Scientist: The target is a MerR-family transcriptional regulator from Streptococcus, possibly just one domain of it: MDKYTLQKHISLRIRYLRKQKKMTQWELNKKANLGINYIYNIENKNLNIKLETLEKIIIALEVAEAEFFNFLNQEADSEITKTFEQISELPISKRRKLLDAINLILETLEQ

The starting binder is a nanobody: QVQLQESGGGLVQAGGSLRLSCAASGRGFSKYDVGWYRQAPGKERELVATILNNNIPLYADSVRGRFTIARDNAKNTVYLQMNSLNPEDTAVYYCNAEYYLPRSGPSLDYWGQGTQVTVSS

Structure prediction before any mutation:
């Protein structure tokens, strides 16, 4: 994430999801009812994307907005998710103790 | 026009590794997005990894951290290093090359014949 602008990350996400859905740039462009070569320009020319246009693209890709933006939490989210699953598997009493300890640590770090 | 030939498939035990190769014939290989899709029996073909024409790799969530894609333009070849394999990775793996033609309509894409990867438990 830190190596690229948000706009670049969005263009890469569009490219990934389009390929995952087995759509060409032309097919996505047509399905999203966009002007000629809009998807090509987003993916290859770093075209600035209006929010209204991005919404049309997300709808055409048939993904929820939360799924579209999941790339924002790639590395950190994966480790946190694994840790969260481990915590969820603990007996309730141990889970409460651990969550209490975590909250205390987080309070200390805010200082 | 591009022809693609996959190699490197086979049988491996869970936890093992394999390296797939996709060799391309034809000109302009460096202009293509080249990637790997897989299809398990009874399932749809799904994207595994692709390396874009600007050398940025993209991975499916299910393989991130385990698989690495790399391109060697001098040899017109793309490699997929597959580590920590599990039985769910069992599938036919297909190489795909995609080239985008601005203002020309549909993209050009080419597919290989596929190579079988089988991961035993």
């Amino acid at each position: 994430m830190d190596k690229y602008t948000l706009q670049k990350h969005i263009s890469l996400r569009i490219r990934y999801l389009r390929k995952q859905k087995k759509m060409t740039q032309w097919e996505l462009n047509k399905k999203a009812n966009l002007g000629i070569n809009y998807i090509y320009n987003i993916e290859n020319k770093n075209l600035n994307i209006k929010l209204e246009t991005l919404e049309k693209i997300i709808i055409a890709l048939e993904v929820a907005e939360a799924e579209f933006f999941n790339f924002l939490n790639q590395e950190a989210d994966s480790e946190i998710t694994k840790t969260f699953e481990q915590i969820s598997e603990l007996p309730i009493s141990k889970r409460r103790k651990l969550l209490d300890a975590i909250n205390l640590i987080l309070e200390t770090l805010e200082q | 026009q591009v022809q693609l030939q996959e190699s490197g498939g086979g049988l491996v035990q869970a936890g093992g590794s394999l390296r797939l190769s996709c060799a391309a014939s034809g000109r302009g290989f460096s202009k293509y997005d080249v990637g790997w899709y897989r299809q398990a029996p009874g399932k749809e073909r799904e994207l595994v990894a692709t390396i874009l024409n600007n050398n940025i790799p993209l991975y499916a969530d299910s393989v991130r951290g385990r698989f690495t894609i790399a391109r060697d333009n001098a040899k017109n070849t793309v490699y997929l290093q597959m580590n920590s394999l599990n039985p769910e990775d069992t599938a036919v793996y297909y190489c795909n090359a995609e080239y985008y033609l601005p203002r020309s309509g549909p993209s050009l894409d080419y597919w290989g014949q596929g190579t079988q990867v089988t991961v035993s438990s």

Numbering runs sequentially along each chain, with no antibody scheme. Where is the site?

Colleague: On a mostly helical surface. The target offers positively charged R15, R18, K19 and K22, with nonpolar and aromatic side chains such as L12, Y16, W26 and Y40 around them. All structures and binding effects here are computed, with no experimental measurement behind them.

Scientist: Each step edits the reference, our best binder so far. Judge the L52->Y plus S107->T variant: does predicted binding drop?

Colleague: Yes, steeply. L52 in CDR2 rests against target R15, and S107 in CDR3 against target T24. With both enlarged, the binder has no reliable placement. Crowding is plausible, but neither edit can be singled out.

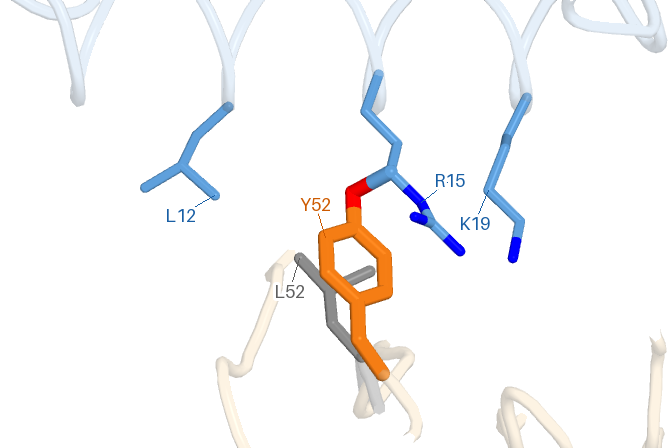
L52->Y beside target L12, R15 and K19, with the old side chain gray, the new orange and target residues blue. In every panel, a dashed line is a polar contact in that particular model; the text goes by what most predictions agree on, which may be fewer bonds.

Scientist: Does E98->D, in CDR3, help or hurt?

Colleague: Neither, by prediction. E98 forms salt bridges with target R18 and K19, while the shorter aspartate holds only K19. Binder E44 also loses target K22, and binder I56 loses target Y4, at no evident cost. The reference stays.

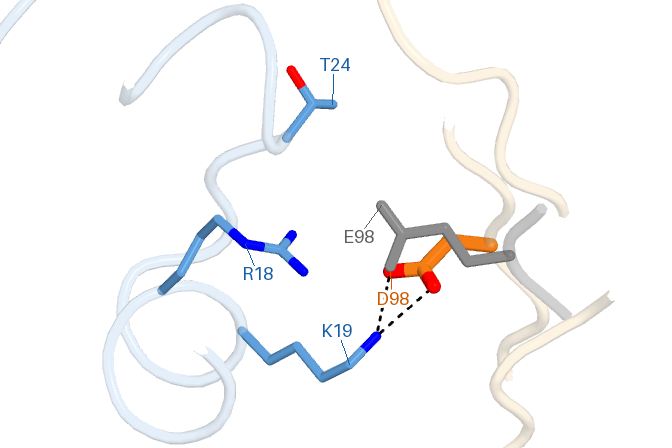
E98->D with target R18, K19 and T24.

Scientist: Say we engineer D109->N into CDR3. Gain, loss or no real change?

Colleague: A predicted gain, making this the reference. D109 has no stable contact, and the asparagine only grazes target T24, while binder E44's bridge to target K22 disappears. Removing a charge that has no target partner may help, but the contacts don't explain the gain.

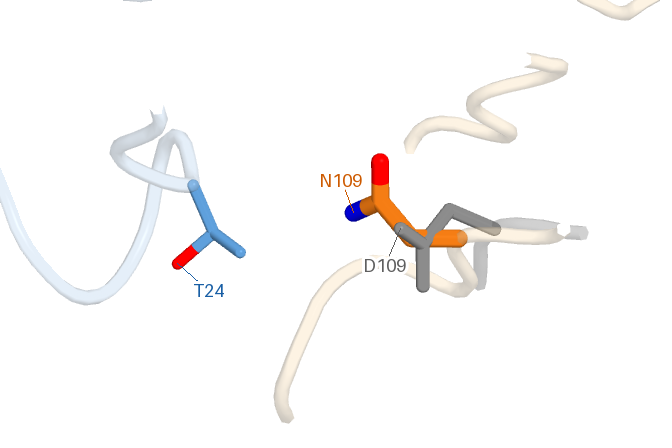
D109->N with target T24.

Scientist: Does the L58->Y variant retain less affinity than the reference?

Colleague: Yes, far less is predicted. L58 in CDR2 sits against target L12 and Y16, a good nonpolar match for leucine. With tyrosine, the complex becomes uncertain, perhaps because the ring and its hydroxyl don't fit there.

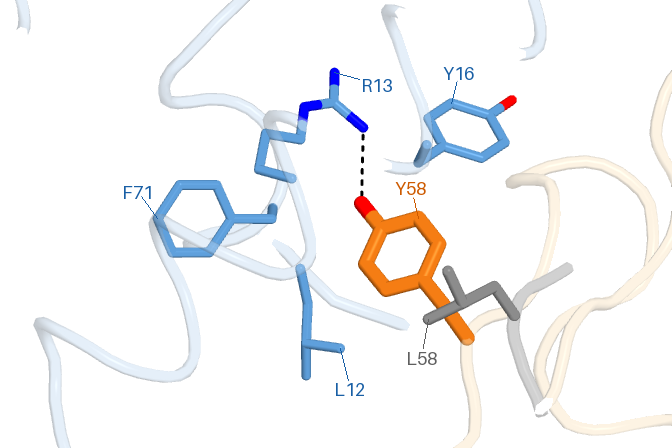
L58->Y with target L12, R13, Y16 and F71.

Scientist: Does E98->D leave binding intact now that N109 is present?

Colleague: Yes, essentially untouched in the prediction. This time aspartate keeps both bridges, to target R18 and K19, and binder R64 gains a hydrogen bond to target Q74. Either acid seems to serve, and E98 stays.

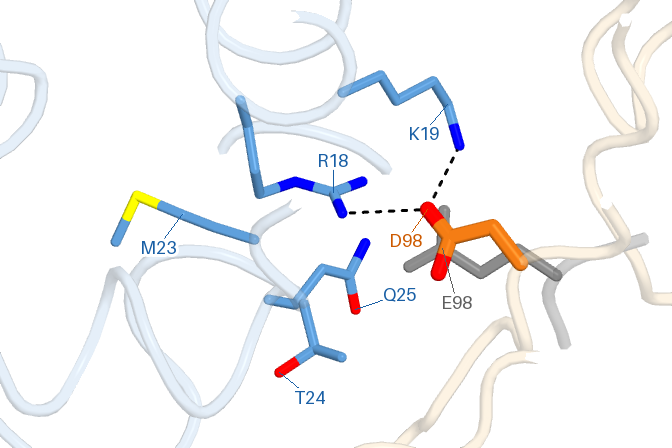
E98->D with target R18, K19, M23, T24 and Q25.

Scientist: What happens to binding if we go with L52->I?

Colleague: It is predicted to get much weaker. Leucine's contact with target R15 gives way to an unsettled complex. Isoleucine is the same size but branches closer to the backbone, so shape probably matters here.

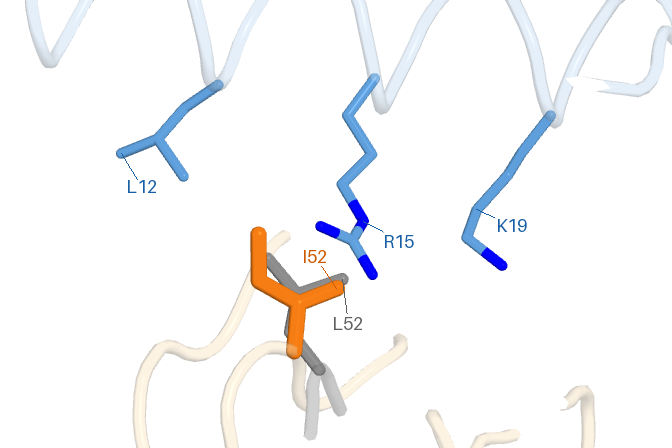
L52->I with target L12, R15 and K19.

Scientist: Judge R103->T, in CDR3: does predicted binding drop?

Colleague: No, it holds steady. The arginine only brushes target N37, and threonine makes no lasting contact, so there seems little to lose. The reference is unchanged.

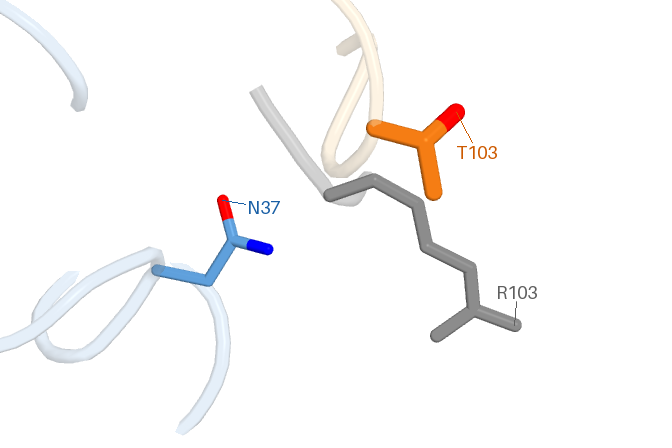
R103->T with target N37.

Scientist: Do I56->F and Y59->I together help or hurt?

Colleague: They hurt badly, by prediction. Both are in CDR2. Phenylalanine meets target Y4 and L12 as I56 does, and position 59 skims target Y16 before and after. These contacts neither explain the loss nor show which edit causes it.

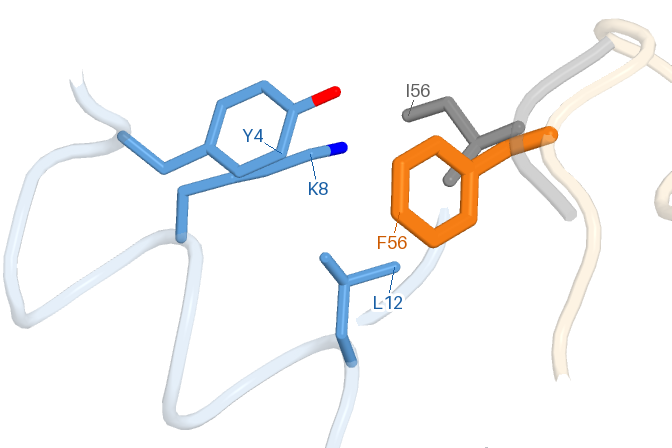
I56->F with target Y4, K8 and L12.

Scientist: Say we put D33->E into CDR1. Gain, loss or no real change?

Colleague: A large predicted loss. D33 bridges target R15 and K19 and also lies snugly against K19. Glutamate keeps the charge, yet no dependable binding arrangement emerges. Its extra carbon may push the acid out of position.

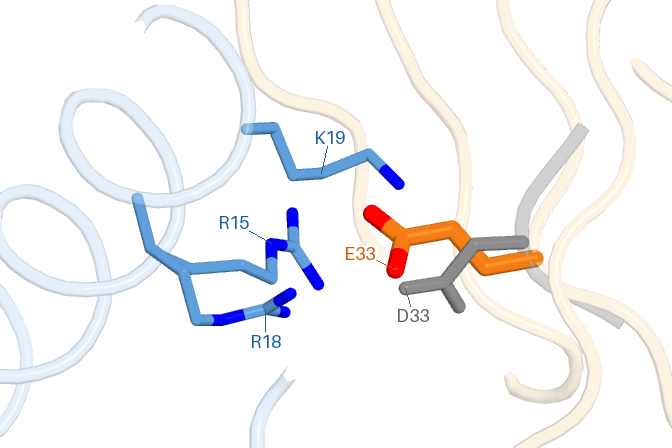
D33->E with target R15, R18 and K19.

Scientist: Does a variant with I56->V and E98->D retain less affinity?

Colleague: Yes, less is expected. Aspartate keeps the bridges to target R18 and K19, but valine scarcely reaches target Y4 and L12, which isoleucine covers. Since E98->D alone is neutral on this reference, the smaller nonpolar side chain is the likely cause.

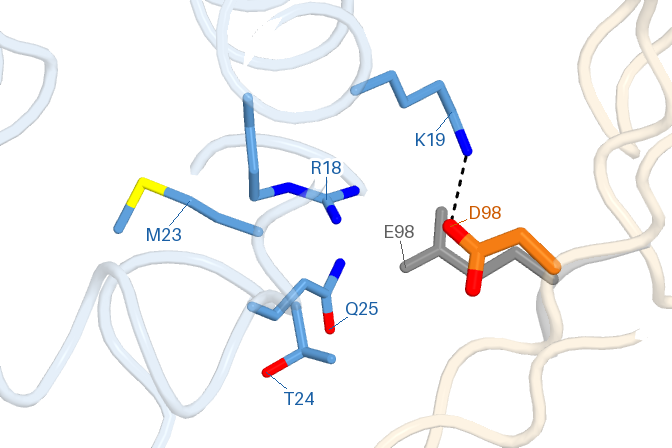
E98->D with target R18, K19, M23, T24 and Q25.

Scientist: Does L52->W leave binding intact?

Colleague: No, it severely impairs predicted binding. With tryptophan replacing the leucine against target R15, the binder finds no convincing position. Alongside the isoleucine result, this suggests a space suited to leucine's particular outline.

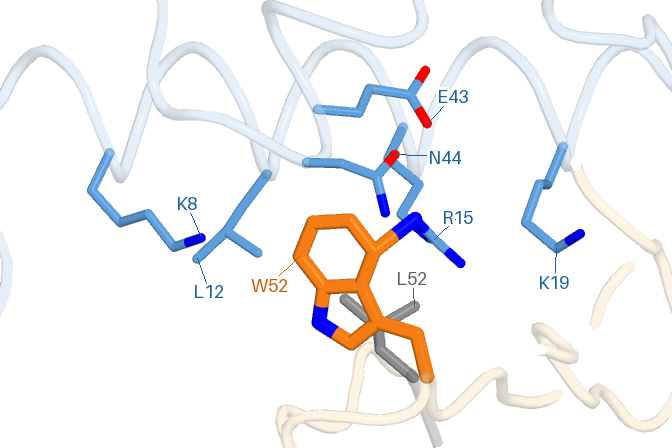
L52->W with target K8, L12, R15, K19, E43 and N44.

Scientist: What happens if we go with E98->L and P106->Y, both in CDR3?

Colleague: Predicted binding gets much weaker, and the docking becomes unreliable. Leucine cannot replace E98's salt bridges to target R18 and K19, while tyrosine adds bulk where proline lightly meets target W26. The lost charge is a reasonable suspect, but it isn't isolated.

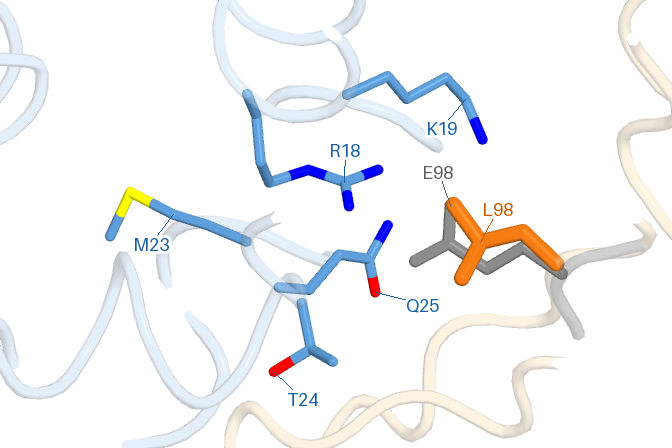
E98->L laid onto the reference's pose, with target R18, K19, M23, T24 and Q25.

Scientist: Judge D33->N: does predicted binding drop?

Colleague: Yes, sharply, leaving no trustworthy complex. Asparagine is about aspartate's size but cannot form salt bridges with target R15 and K19. Taken with glutamate, it suggests that both charge and length matter.

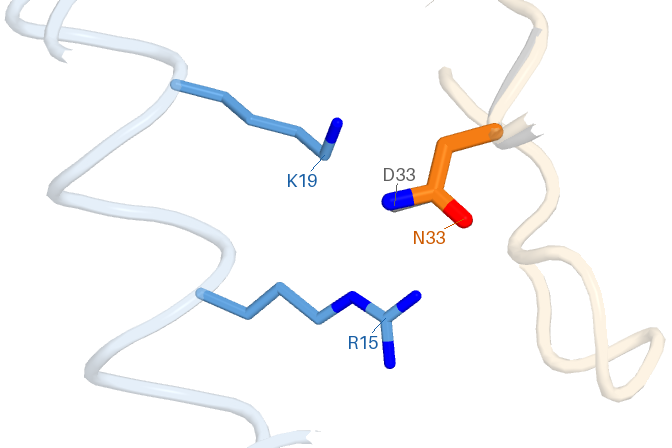
D33->N laid onto the reference's pose, with target R15 and K19.

Scientist: Does Y99->G, in CDR3, help or hurt?

Colleague: It helps in the prediction and becomes the reference. Neither residue keeps contact with the target, so any effect is presumably indirect. Glycine might let the loop settle more easily around its neighbors, binder E98 and Y100.

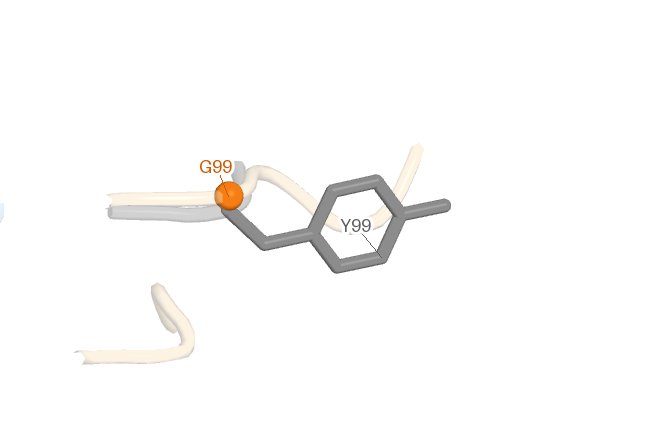
Y99->G, with no target residue close enough to draw.

Scientist: Say we engineer in D33->Y. Gain, loss or no real change?

Colleague: A heavy predicted loss, with the binder's placement in doubt. Tyrosine removes the charge that pairs with target R15 and K19 and adds a large ring. That again points to a need for a short acid.

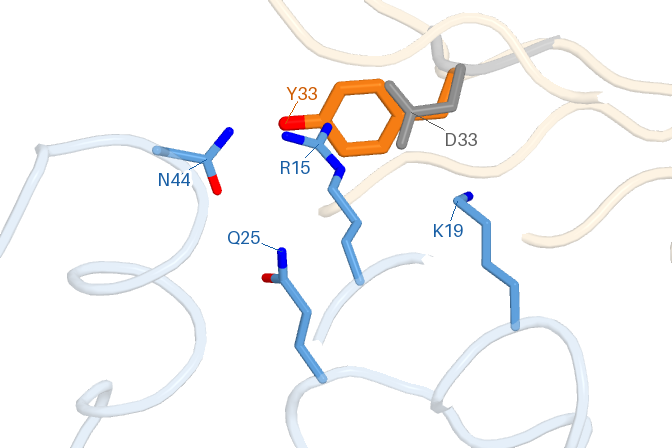
D33->Y laid onto the reference's pose, with target R15, K19, Q25 and N44.

Scientist: Does a variant with N54->S in CDR2 and P106->T in CDR3 retain less affinity?

Colleague: No, it is predicted to hold more, and both edits enter the reference. Their faint contacts, with target K8 and W26 respectively, vanish. Elsewhere, binder E44 regains target K22, and binder N53 hydrogen-bonds to target R15. Binder Y100 trades hydrogen bonds with target R18 and K19 for one with target N37. This rearrangement may explain the gain, though neither edit can claim it alone.

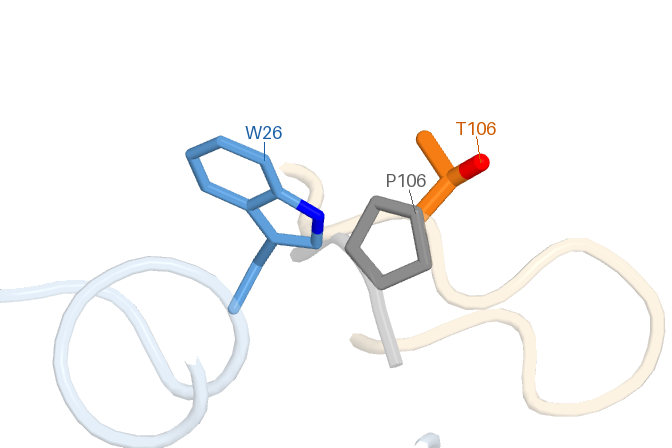
P106->T with target W26.

Scientist: Does N55->G, in CDR2, leave binding intact?

Colleague: Yes, predicted binding is about the same. Neither asparagine nor glycine engages the target steadily, so this side chain appears dispensable. The edit isn't carried forward.

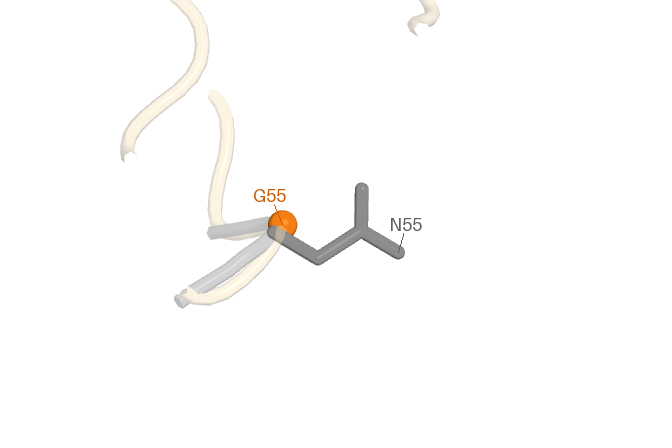
N55->G, with no target residue near enough to show.

Scientist: What happens if we go with P57->A?

Colleague: Nothing really; predicted binding is roughly unchanged. This CDR2 position lies between binder I56 and L58 but makes no consistent contact with either side chain. Proline's rigidity seems unnecessary, though it stays in the reference.

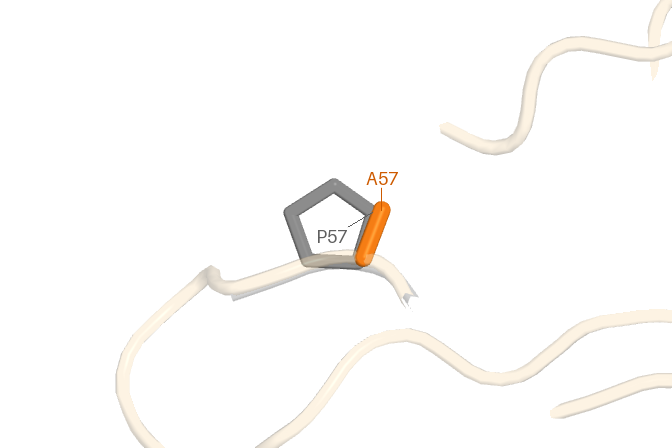
P57->A, with no target residue within drawing range.

Scientist: Judge S107->R: does predicted binding drop?

Colleague: Yes, a long way. Serine touches target T24 and hydrogen-bonds to the backbone of target W26. Arginine keeps the touch but loses that bond. Binder Y100 also loses target N37, and binder L47 loses target Q20. New hydrogen bonds, from binder R64 to target Q74 and binder Y100 to the target Q25 backbone, apparently don't compensate. A long positive side chain may disturb the fit beside this already basic surface.

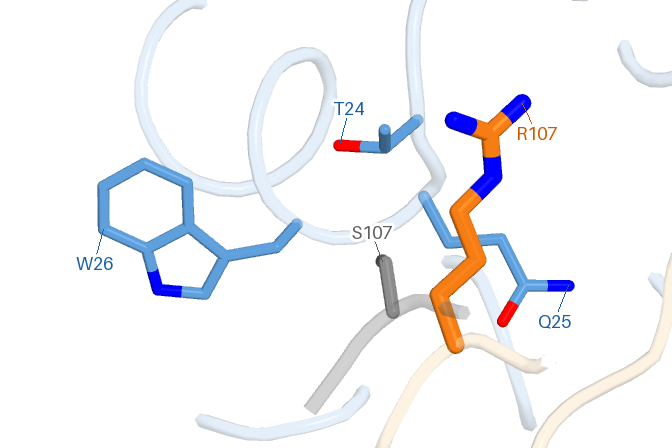
S107->R with target T24, Q25 and W26.

Scientist: Which design comes out best overall?

Colleague: The one carrying N54->S, Y99->G, P106->T and D109->N. It is predicted to bind far better than the start, with a confidently modelled interface: QVQLQESGGGLVQAGGSLRLSCAASGRGFSKYDVGWYRQAPGKERELVATILNSNIPLYADSVRGRFTIARDNAKNTVYLQMNSLNPEDTAVYYCNAEGYLPRSGTSLNYWGQGTQVTVSS

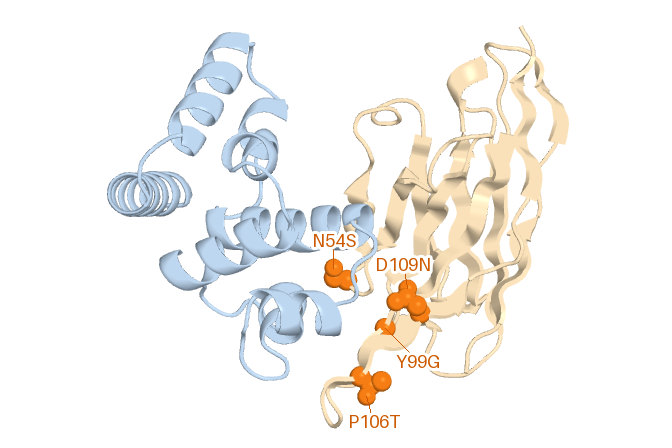
The final complex, target pale blue and binder pale orange, with side chains that differ from the start as orange spheres.

Scientist: So what does this target want from a binder?

Colleague: The predictions favor acids facing its basic center: aspartate specifically at binder 33 for target R15 and K19, and either acid at binder 98 for target R18 and K19. Around them they favor closely fitting nonpolar side chains, with binder L52 on target R15, binder I56 on target L12, and binder L58 on target L12 and Y16.

In CDR3, Y100 lies against target Q25, N37 and Y40, P102 meets target N37 and Y40, and the small, polar S107 bonds to the target W26 backbone. The binder's framework also contributes, with L47 against target Y16, K19 and Q20, and E44 and R45 at target K22, though these are never edited.

The predictions argue against lengthening or neutralizing binder D33, reshaping L52, shrinking I56, or putting tyrosine at 58 or arginine at 107. The predicted gains all come from positions with little or no direct contact, so they favor keeping the core and exploring the loop residues around it.